# Designing a nanobody against a YueH family protein

The target was a YueH family protein from Staphylococcus auricularis.

Target sequence: MKIRALPDAFNHARTYMMHHPDAHVYLIAIPDFEWSIELAEDASQNDVEETLVLHLFSEMDEPQATLLASYISNWIFEDKGANE

Starting nanobody, numbered sequentially rather than by an antibody scheme: QVQLVESGGGLVQAGGSLRLSCVVSGSIPSSYLMGWYRQAPGKQRELVAAIDSAGETGYVDSVKGRFTISKDNAKKTVYLQMNSLKPEDTADYFCNLRNLRDPDLNVWGQGTQVTVSS

Computed backbone of the complex, before any changes:
Amino acid sequence: MKIRALPDAFNHARTYMMHHPDAHVYLIAIPDFEWSIELAEDASQNDVEETLVLHLFSEMDEPQATLLASYISNWIFEDKGANE
Amino acid sequence: QVQLVESGGGLVQAGGSLRLSCVVSGSIPSSYLMGWYRQAPGKQRELVAAIDSAGETGYVDSVKGRFTISKDNAKKTVYLQMNSLKPEDTADYFCNLRNLRDPDLNVWGQGTQVTVSS
């Protein structure tokens, strides 16, 4: 499990990422937003980013959703590149 | 060039239903996000529902359970099924197609009016 603070635009909200290989998912949780999502580990970065935007529309406006989806998708693919 | 043409708007009584269509002409990118937005007089345009190239969907809370976005890839058409319509759903409805990694690809239709009478 890895932890990052989001950028200033999201008030440095603590974000948790867990890679669960046995379940074939990445779990992302942001407690300050009361929000979480499971993402398929074999999804492309474009697909992950699109999925994140779709699920963030109910939480924030479109520019913020797009920005946050980019941060999270980049983090997941940094993690993939670092191990495995 | 990609172009979007909406249709299916009209006047309907509260509690009624309408289905909007958005026909895409031109080359559709392999990765995209399409959505329906609406704008009431004097208000900002707001997202209603979106669908991606894989067919995954998202909705704003005000329309969940009432509106359904879907697509037909063979017809290059995205639909918005609107059920249990309320007067507050009265707006111009716009179709949008965009690619998140290509900021130059962001296309809007001309819109179709939906009016819900009480």

All structures and binding effects described here were computed, not measured.

## Trial 1

The starting nanobody had no reliable docking position, and so no contacts to assign. It received Tyr32→Met in CDR1 and Glu56→Asp, Gly58→Ala and Tyr59→Leu in CDR2. Binding held steady, per the model, and the starting sequence remained the working design. Ala58 rested against target Leu54, while Met32 and Asp56 only grazed target Glu50 and Leu54, respectively, probably too little contact to matter.

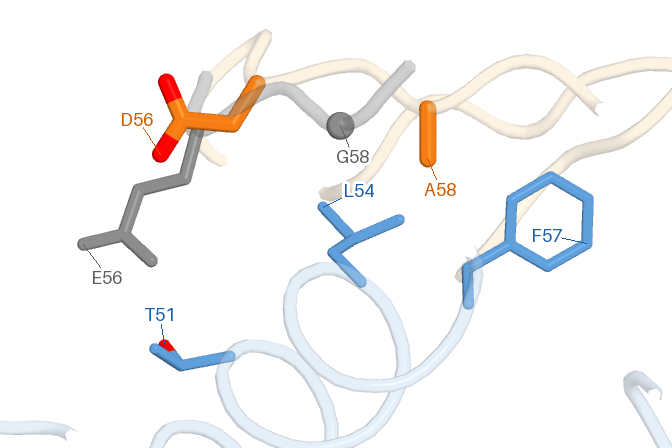
Gly58→Ala and Glu56→Asp near target Thr51, Leu54 and Phe57, with old side chains gray, new ones orange and target residues blue. Here and below, any dashes link polar atoms that lie close in one sampled model; the description keeps to bonds found in a majority of the models.

## Trial 2

Tyr32→Phe removed the hydroxyl from a CDR1 residue with no established partner. In silico, affinity was essentially unaltered. The nanobody still found no definite position, and the change was dropped.

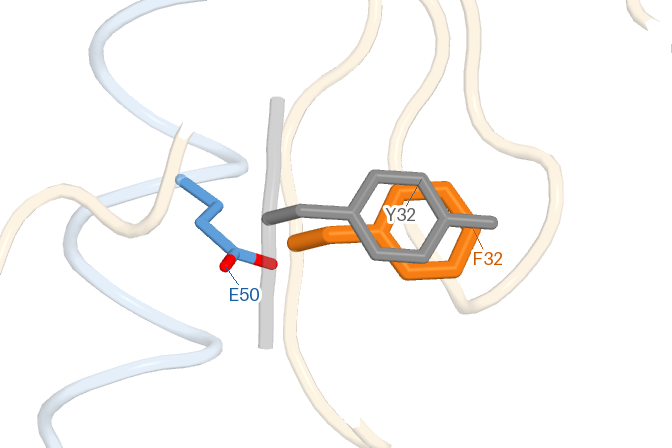
Tyr32→Phe beside target Glu50.

## Trial 3

Asp52→Pro in CDR2 came with Arg98→Pro, Leu100→Gln and Arg101→Gln in CDR3, all at positions without known contacts. The predicted outcome against the working design was a loss. The variant did not dock convincingly either, so contacts offered no explanation.

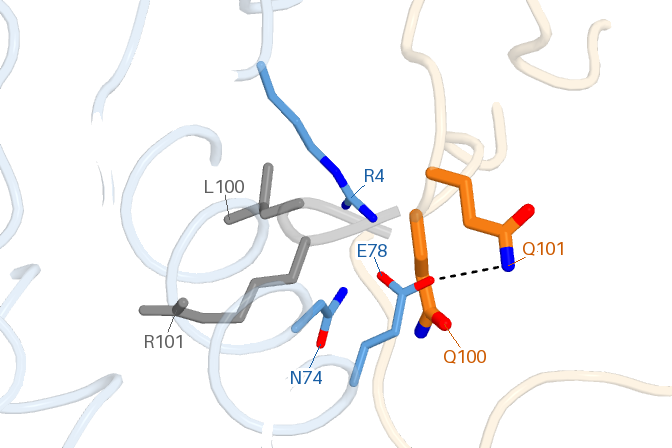
Leu100→Gln and Arg101→Gln near target Arg4, Asn74 and Glu78, with the old binder laid onto the new pose.

## Trial 4

Arg101→Tyr exchanged a CDR3 charge, as yet unpaired, for an aromatic ring. The computed call was worse. With placement still uncertain, the cause could not be traced, and Arg101 stayed.

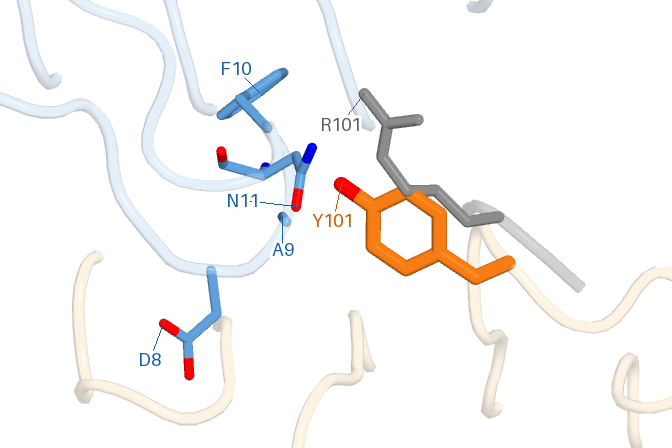
Arg101→Tyr near target Asp8, Ala9, Phe10 and Asn11, with the old binder laid onto the new pose.

## Trial 5

Leu33→Val in CDR1, Ser53→Leu in CDR2, and Arg98→Val and Leu100→Ile in CDR3 again altered residues with no assigned partners. Carrying these, the nanobody was predicted to bind worse than the working design. No trustworthy interface emerged to say why.

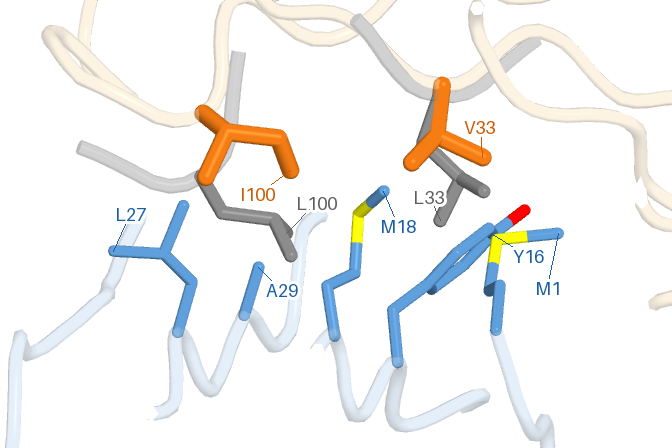
Leu100→Ile and Leu33→Val near target Met1, Tyr16, Met18, Leu27 and Ala29, with the old binder laid onto the new pose.

## Trial 6

Leu100→Phe put a ring in CDR3, where the leucine had no defined contacts. The variant was expected to bind far more strongly, and it became the working design.

The nanobody now settled on a helical face of the target. Phe100 lay against target Glu49, Glu50, Val53 and Thr66, with a backbone hydrogen bond to Asn46. The broad, rigid ring probably covered the valine and the nonpolar parts of its neighbors better than leucine could, anchoring the loop.

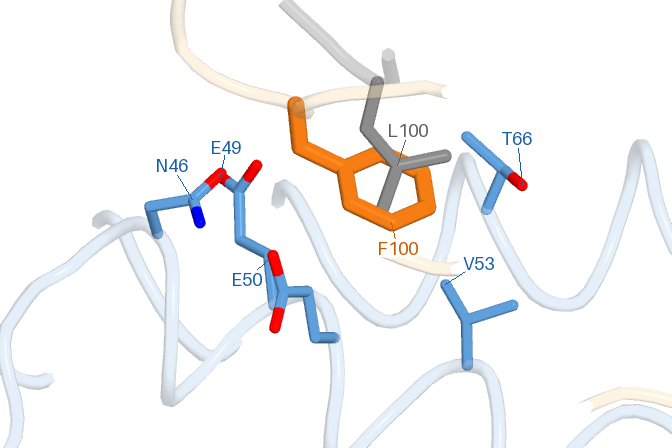
Leu100→Phe among target Asn46, Glu49, Glu50, Val53 and Thr66.

## Trial 7

Tyr32→Gly removed the side chain of a CDR1 residue that made a backbone hydrogen bond to target Glu50. Modelled binding rose, and the change was kept.

Gly32 retained that bond. Binder Leu33 and Asp52 now leaned against Glu50, and Ser53 gained a backbone hydrogen bond to it. In exchange, binder Ser31 lost hydrogen bonds to target Asp47 and Glu50, and Arg101 lost a backbone bond to Asn46. Removing the bulk may have let CDR1 and CDR2 close around the glutamate.

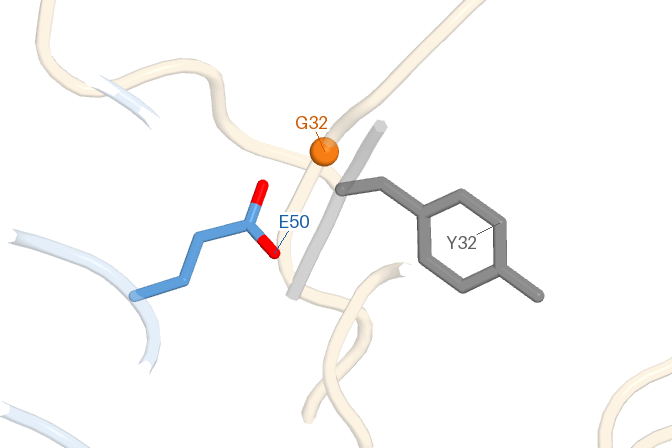
Tyr32→Gly beside target Glu50.

## Trial 8

Ser53→Arg, Thr57→Ser and Tyr59→Phe in CDR2 were combined with Phe100→Ile. Ser53 had hydrogen-bonded to target Glu50, Thr57 had brushed Leu54, Tyr59 had brushed Phe57 and Ser58, and Phe100 had filled its site around Val53. In silico, the set lowered affinity sharply.

Arg53 found no lasting partner, while Ile100 lost target Thr66 and the backbone bond to Asn46. The other two positions kept their light contacts. Damage at 53 and 100 was the likely cause, though their shares could not be separated.

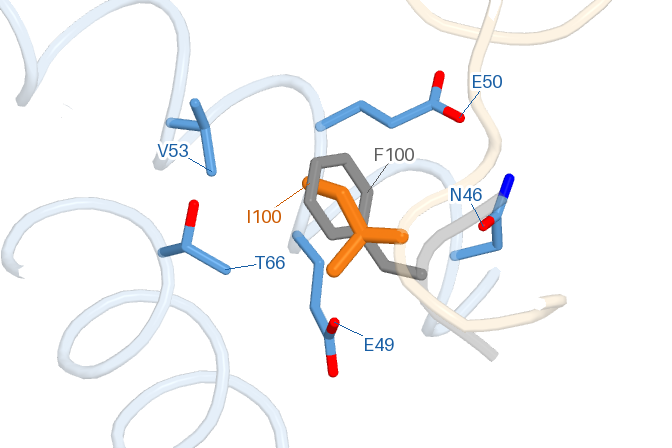
Phe100→Ile among target Asn46, Glu49, Glu50, Val53 and Thr66.

## Trial 9

Asn106→Asp added a charge at a CDR3 position that made no consistent contact with the target. The predicted outcome was a wash. The aspartate was equally uninvolved, and Asn106 stayed.

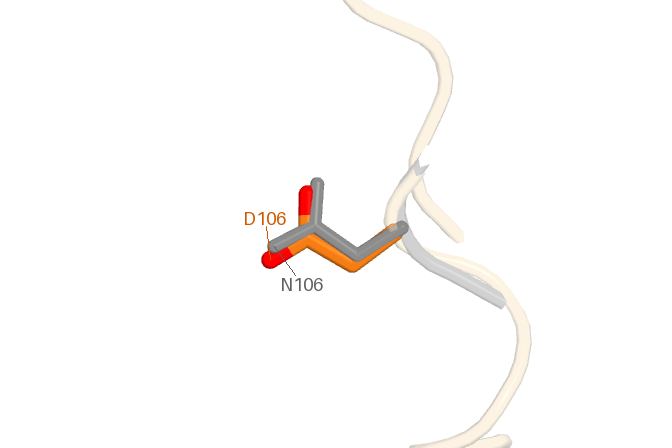
Asn106→Asp, with no target residue close enough to draw.

## Trial 10

Ile28→Val shortened a CDR1 side chain that stood clear of the target. The computed call was no difference. Valine also stayed out of the interface, and the working design stood.

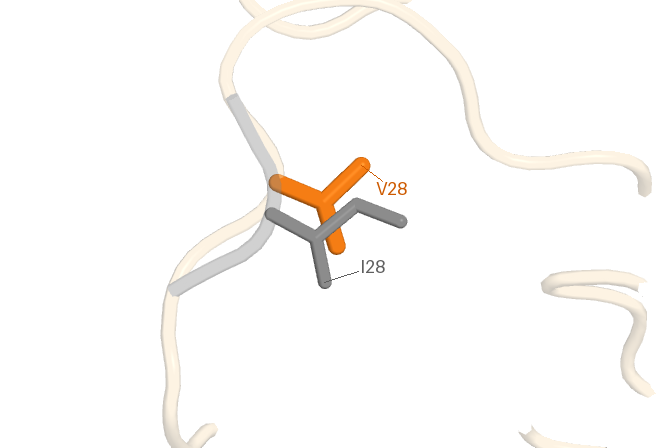
Ile28→Val, with no target residue near enough to show.

## Trial 11

Gly32→His placed a ring on the CDR1 residue whose backbone bonded to target Glu50. With it, the nanobody was predicted to bind worse.

His32 kept the bond, and binder Ser31 regained its link to target Asp47. But Leu33 shifted from target Glu50 to Leu54, and Ser53 lost its backbone bond to Glu50. This partly reversed trial 7, again suggesting that bulk here hindered the fit around the glutamate.

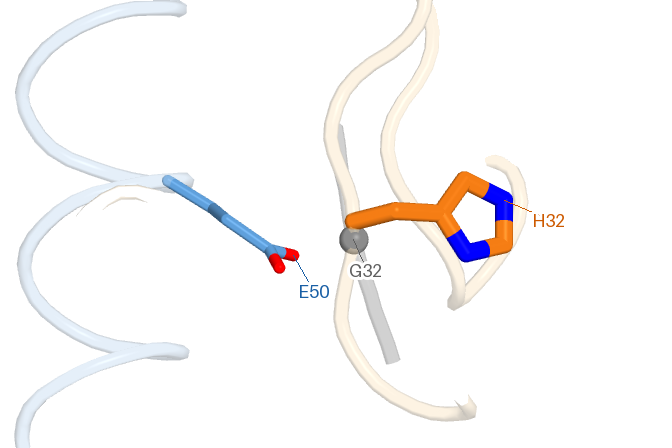
Gly32→His beside target Glu50.

## Trial 12

Asp52→Lys reversed the charge of a CDR2 residue that touched target Leu54 and Glu50, close to the latter's like charge. The variant was expected to bind on par with the working design.

Lys52 formed a salt bridge with target Asp47 and a hydrogen bond to Thr51, but binder Ser53 lost its hydrogen bonds to Glu50. The gains and losses plausibly cancelled, and the change was not kept.

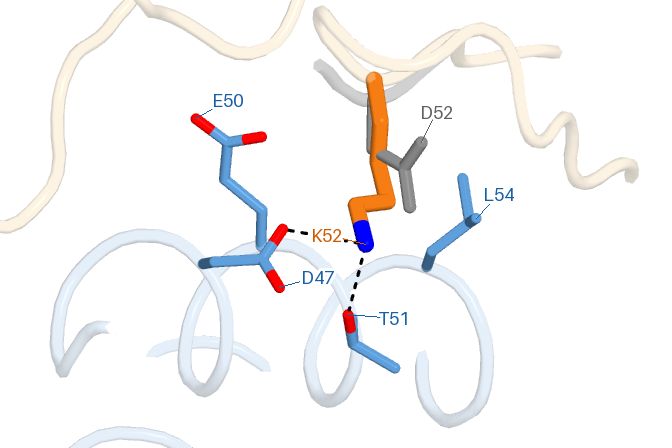
Asp52→Lys among target Asp47, Glu50, Thr51 and Leu54.

## Trial 13

Ile28→Val and Leu33→Phe in CDR1 joined Asp52→Ser and Ala54→Trp in CDR2. Leu33 had lain against target Glu50 and Val53, and Asp52 against Glu50 and Leu54, while Ile28 and Ala54 had no regular partners. Modelled binding rose, and all four changes entered the working design.

Phe33 extended its reach to target Leu54, and Trp54 lay across Asp47 and Glu50. Ser52 made only faint contact but removed the like charge beside Glu50. Added aromatic surface and reduced repulsion probably outweighed the lost hydrogen bonds from binder Ser31 to Asn46 and Gly32 to Glu50. No single change could be credited, although Val28, neutral alone in trial 10, likely added little.

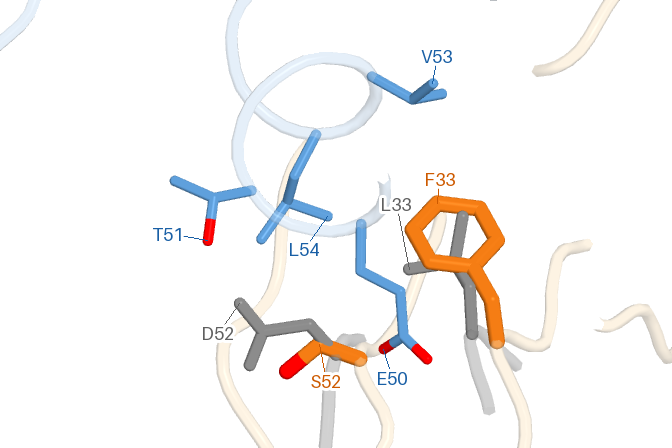
Leu33→Phe and Asp52→Ser near target Glu50, Thr51, Val53 and Leu54.

## Trial 14

Ile51→Val, Ser52→Gly and Glu56→Pro in CDR2 came with Asn99→Ser in CDR3. Glu56 had touched target Leu54 and hydrogen-bonded to His55, while the others only skimmed Leu54, Glu50 or Asn46. In silico, the combination lowered affinity.

Pro56 still met Leu54 but could not bond to His55, and binder Phe100 lost its backbone bond to Asn46. Either loss may have contributed, and the set was discarded.

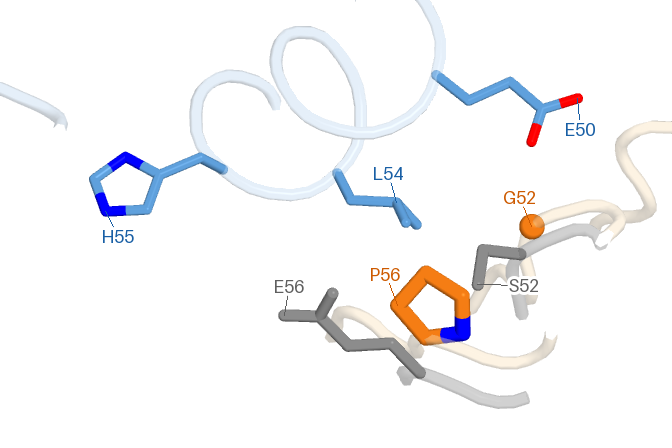
Glu56→Pro and Ser52→Gly near target Glu50, Leu54 and His55.

## Trial 15

Gly32→Asn and Phe33→His in CDR1 were paired with Ser53→Val and Thr57→Arg in CDR2. Phe33 had covered target Glu50, Val53 and Leu54, and Ser53 had hydrogen-bonded to Glu50. Gly32 and Thr57 had just grazed Glu50 and Leu54, respectively. The predicted outcome was a large loss.

The variant no longer docked reliably. A more polar ring at 33, a missing hydroxyl at 53 and renewed bulk at 32 were all plausible causes.

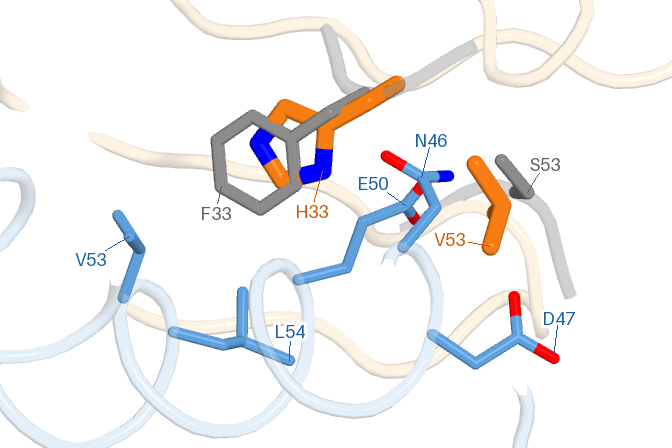
Phe33→His and Ser53→Val near target Asn46, Asp47, Glu50, Val53 and Leu54, with the variant laid onto the earlier design's pose.

## Trial 16

Arg98→Tyr replaced the CDR3 residue that formed a salt bridge with target Glu62. The computed call was far worse. The nanobody lost its defined position, suggesting that this charge pair, which a neutral tyrosine cannot form, helped hold it in place.

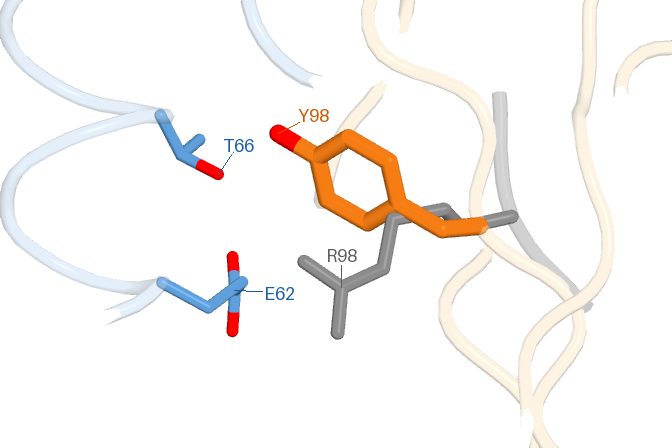
Arg98→Tyr near target Glu62 and Thr66, with the variant laid onto the earlier design's pose.

## Trial 17

Phe100→Ser removed the CDR3 ring lying against target Glu49, Glu50, Val53 and Thr66. Carrying serine, the nanobody was predicted to bind far worse.

Ser100 contacted only Glu49, forming a hydrogen bond, and binder Arg98 gained a hydrogen bond to target Thr66. These polar additions apparently could not replace the ring's broad contact and the lost backbone bond to Asn46.

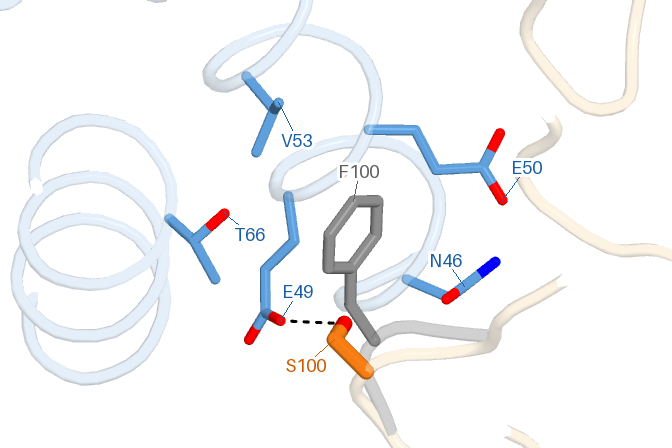
Phe100→Ser among target Asn46, Glu49, Glu50, Val53 and Thr66.

## What the target asks of a binder

The best design came from trial 13 and carried Ile28→Val, Tyr32→Gly, Leu33→Phe, Asp52→Ser, Ala54→Trp and Leu100→Phe. It had a confidently modelled interface and far better predicted binding than the start.

Final sequence: QVQLVESGGGLVQAGGSLRLSCVVSGSVPSSGFMGWYRQAPGKQRELVAAISSWGETGYVDSVKGRFTISKDNAKKTVYLQMNSLKPEDTADYFCNLRNFRDPDLNVWGQGTQVTVSS

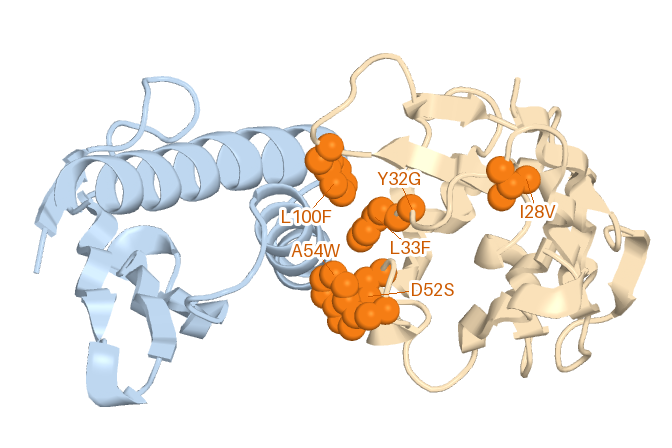
The final complex, with the target pale blue, the binder pale orange and side chains that differ from the start as orange spheres.

The predictions favored aromatic cover for an acidic helical face with a hydrophobic patch at target Val53, Leu54 and Phe57. Binder Phe100 had the clearest support, with Phe33 and Trp54 adding surface as part of a group. Binder Leu47, Ala50 and Val60 supplied nonpolar contact with target Phe57, though they were never varied.

Around these, the model favored well-placed polar partners. Binder Arg98 and Tyr37 engaged target Glu62, Arg101 paired with Glu49, Ser53 bonded to Glu50, and Glu56 to His55. Glycine was preferred at binder position 32.

The predictions argued against a small polar residue at binder position 100, bulk at 32 and loss of the charge at 98. Disturbing Ser53's bonds to target Glu50 also looked costly, and positive charge alone was not enough: Lys52 won a salt bridge for no net predicted gain.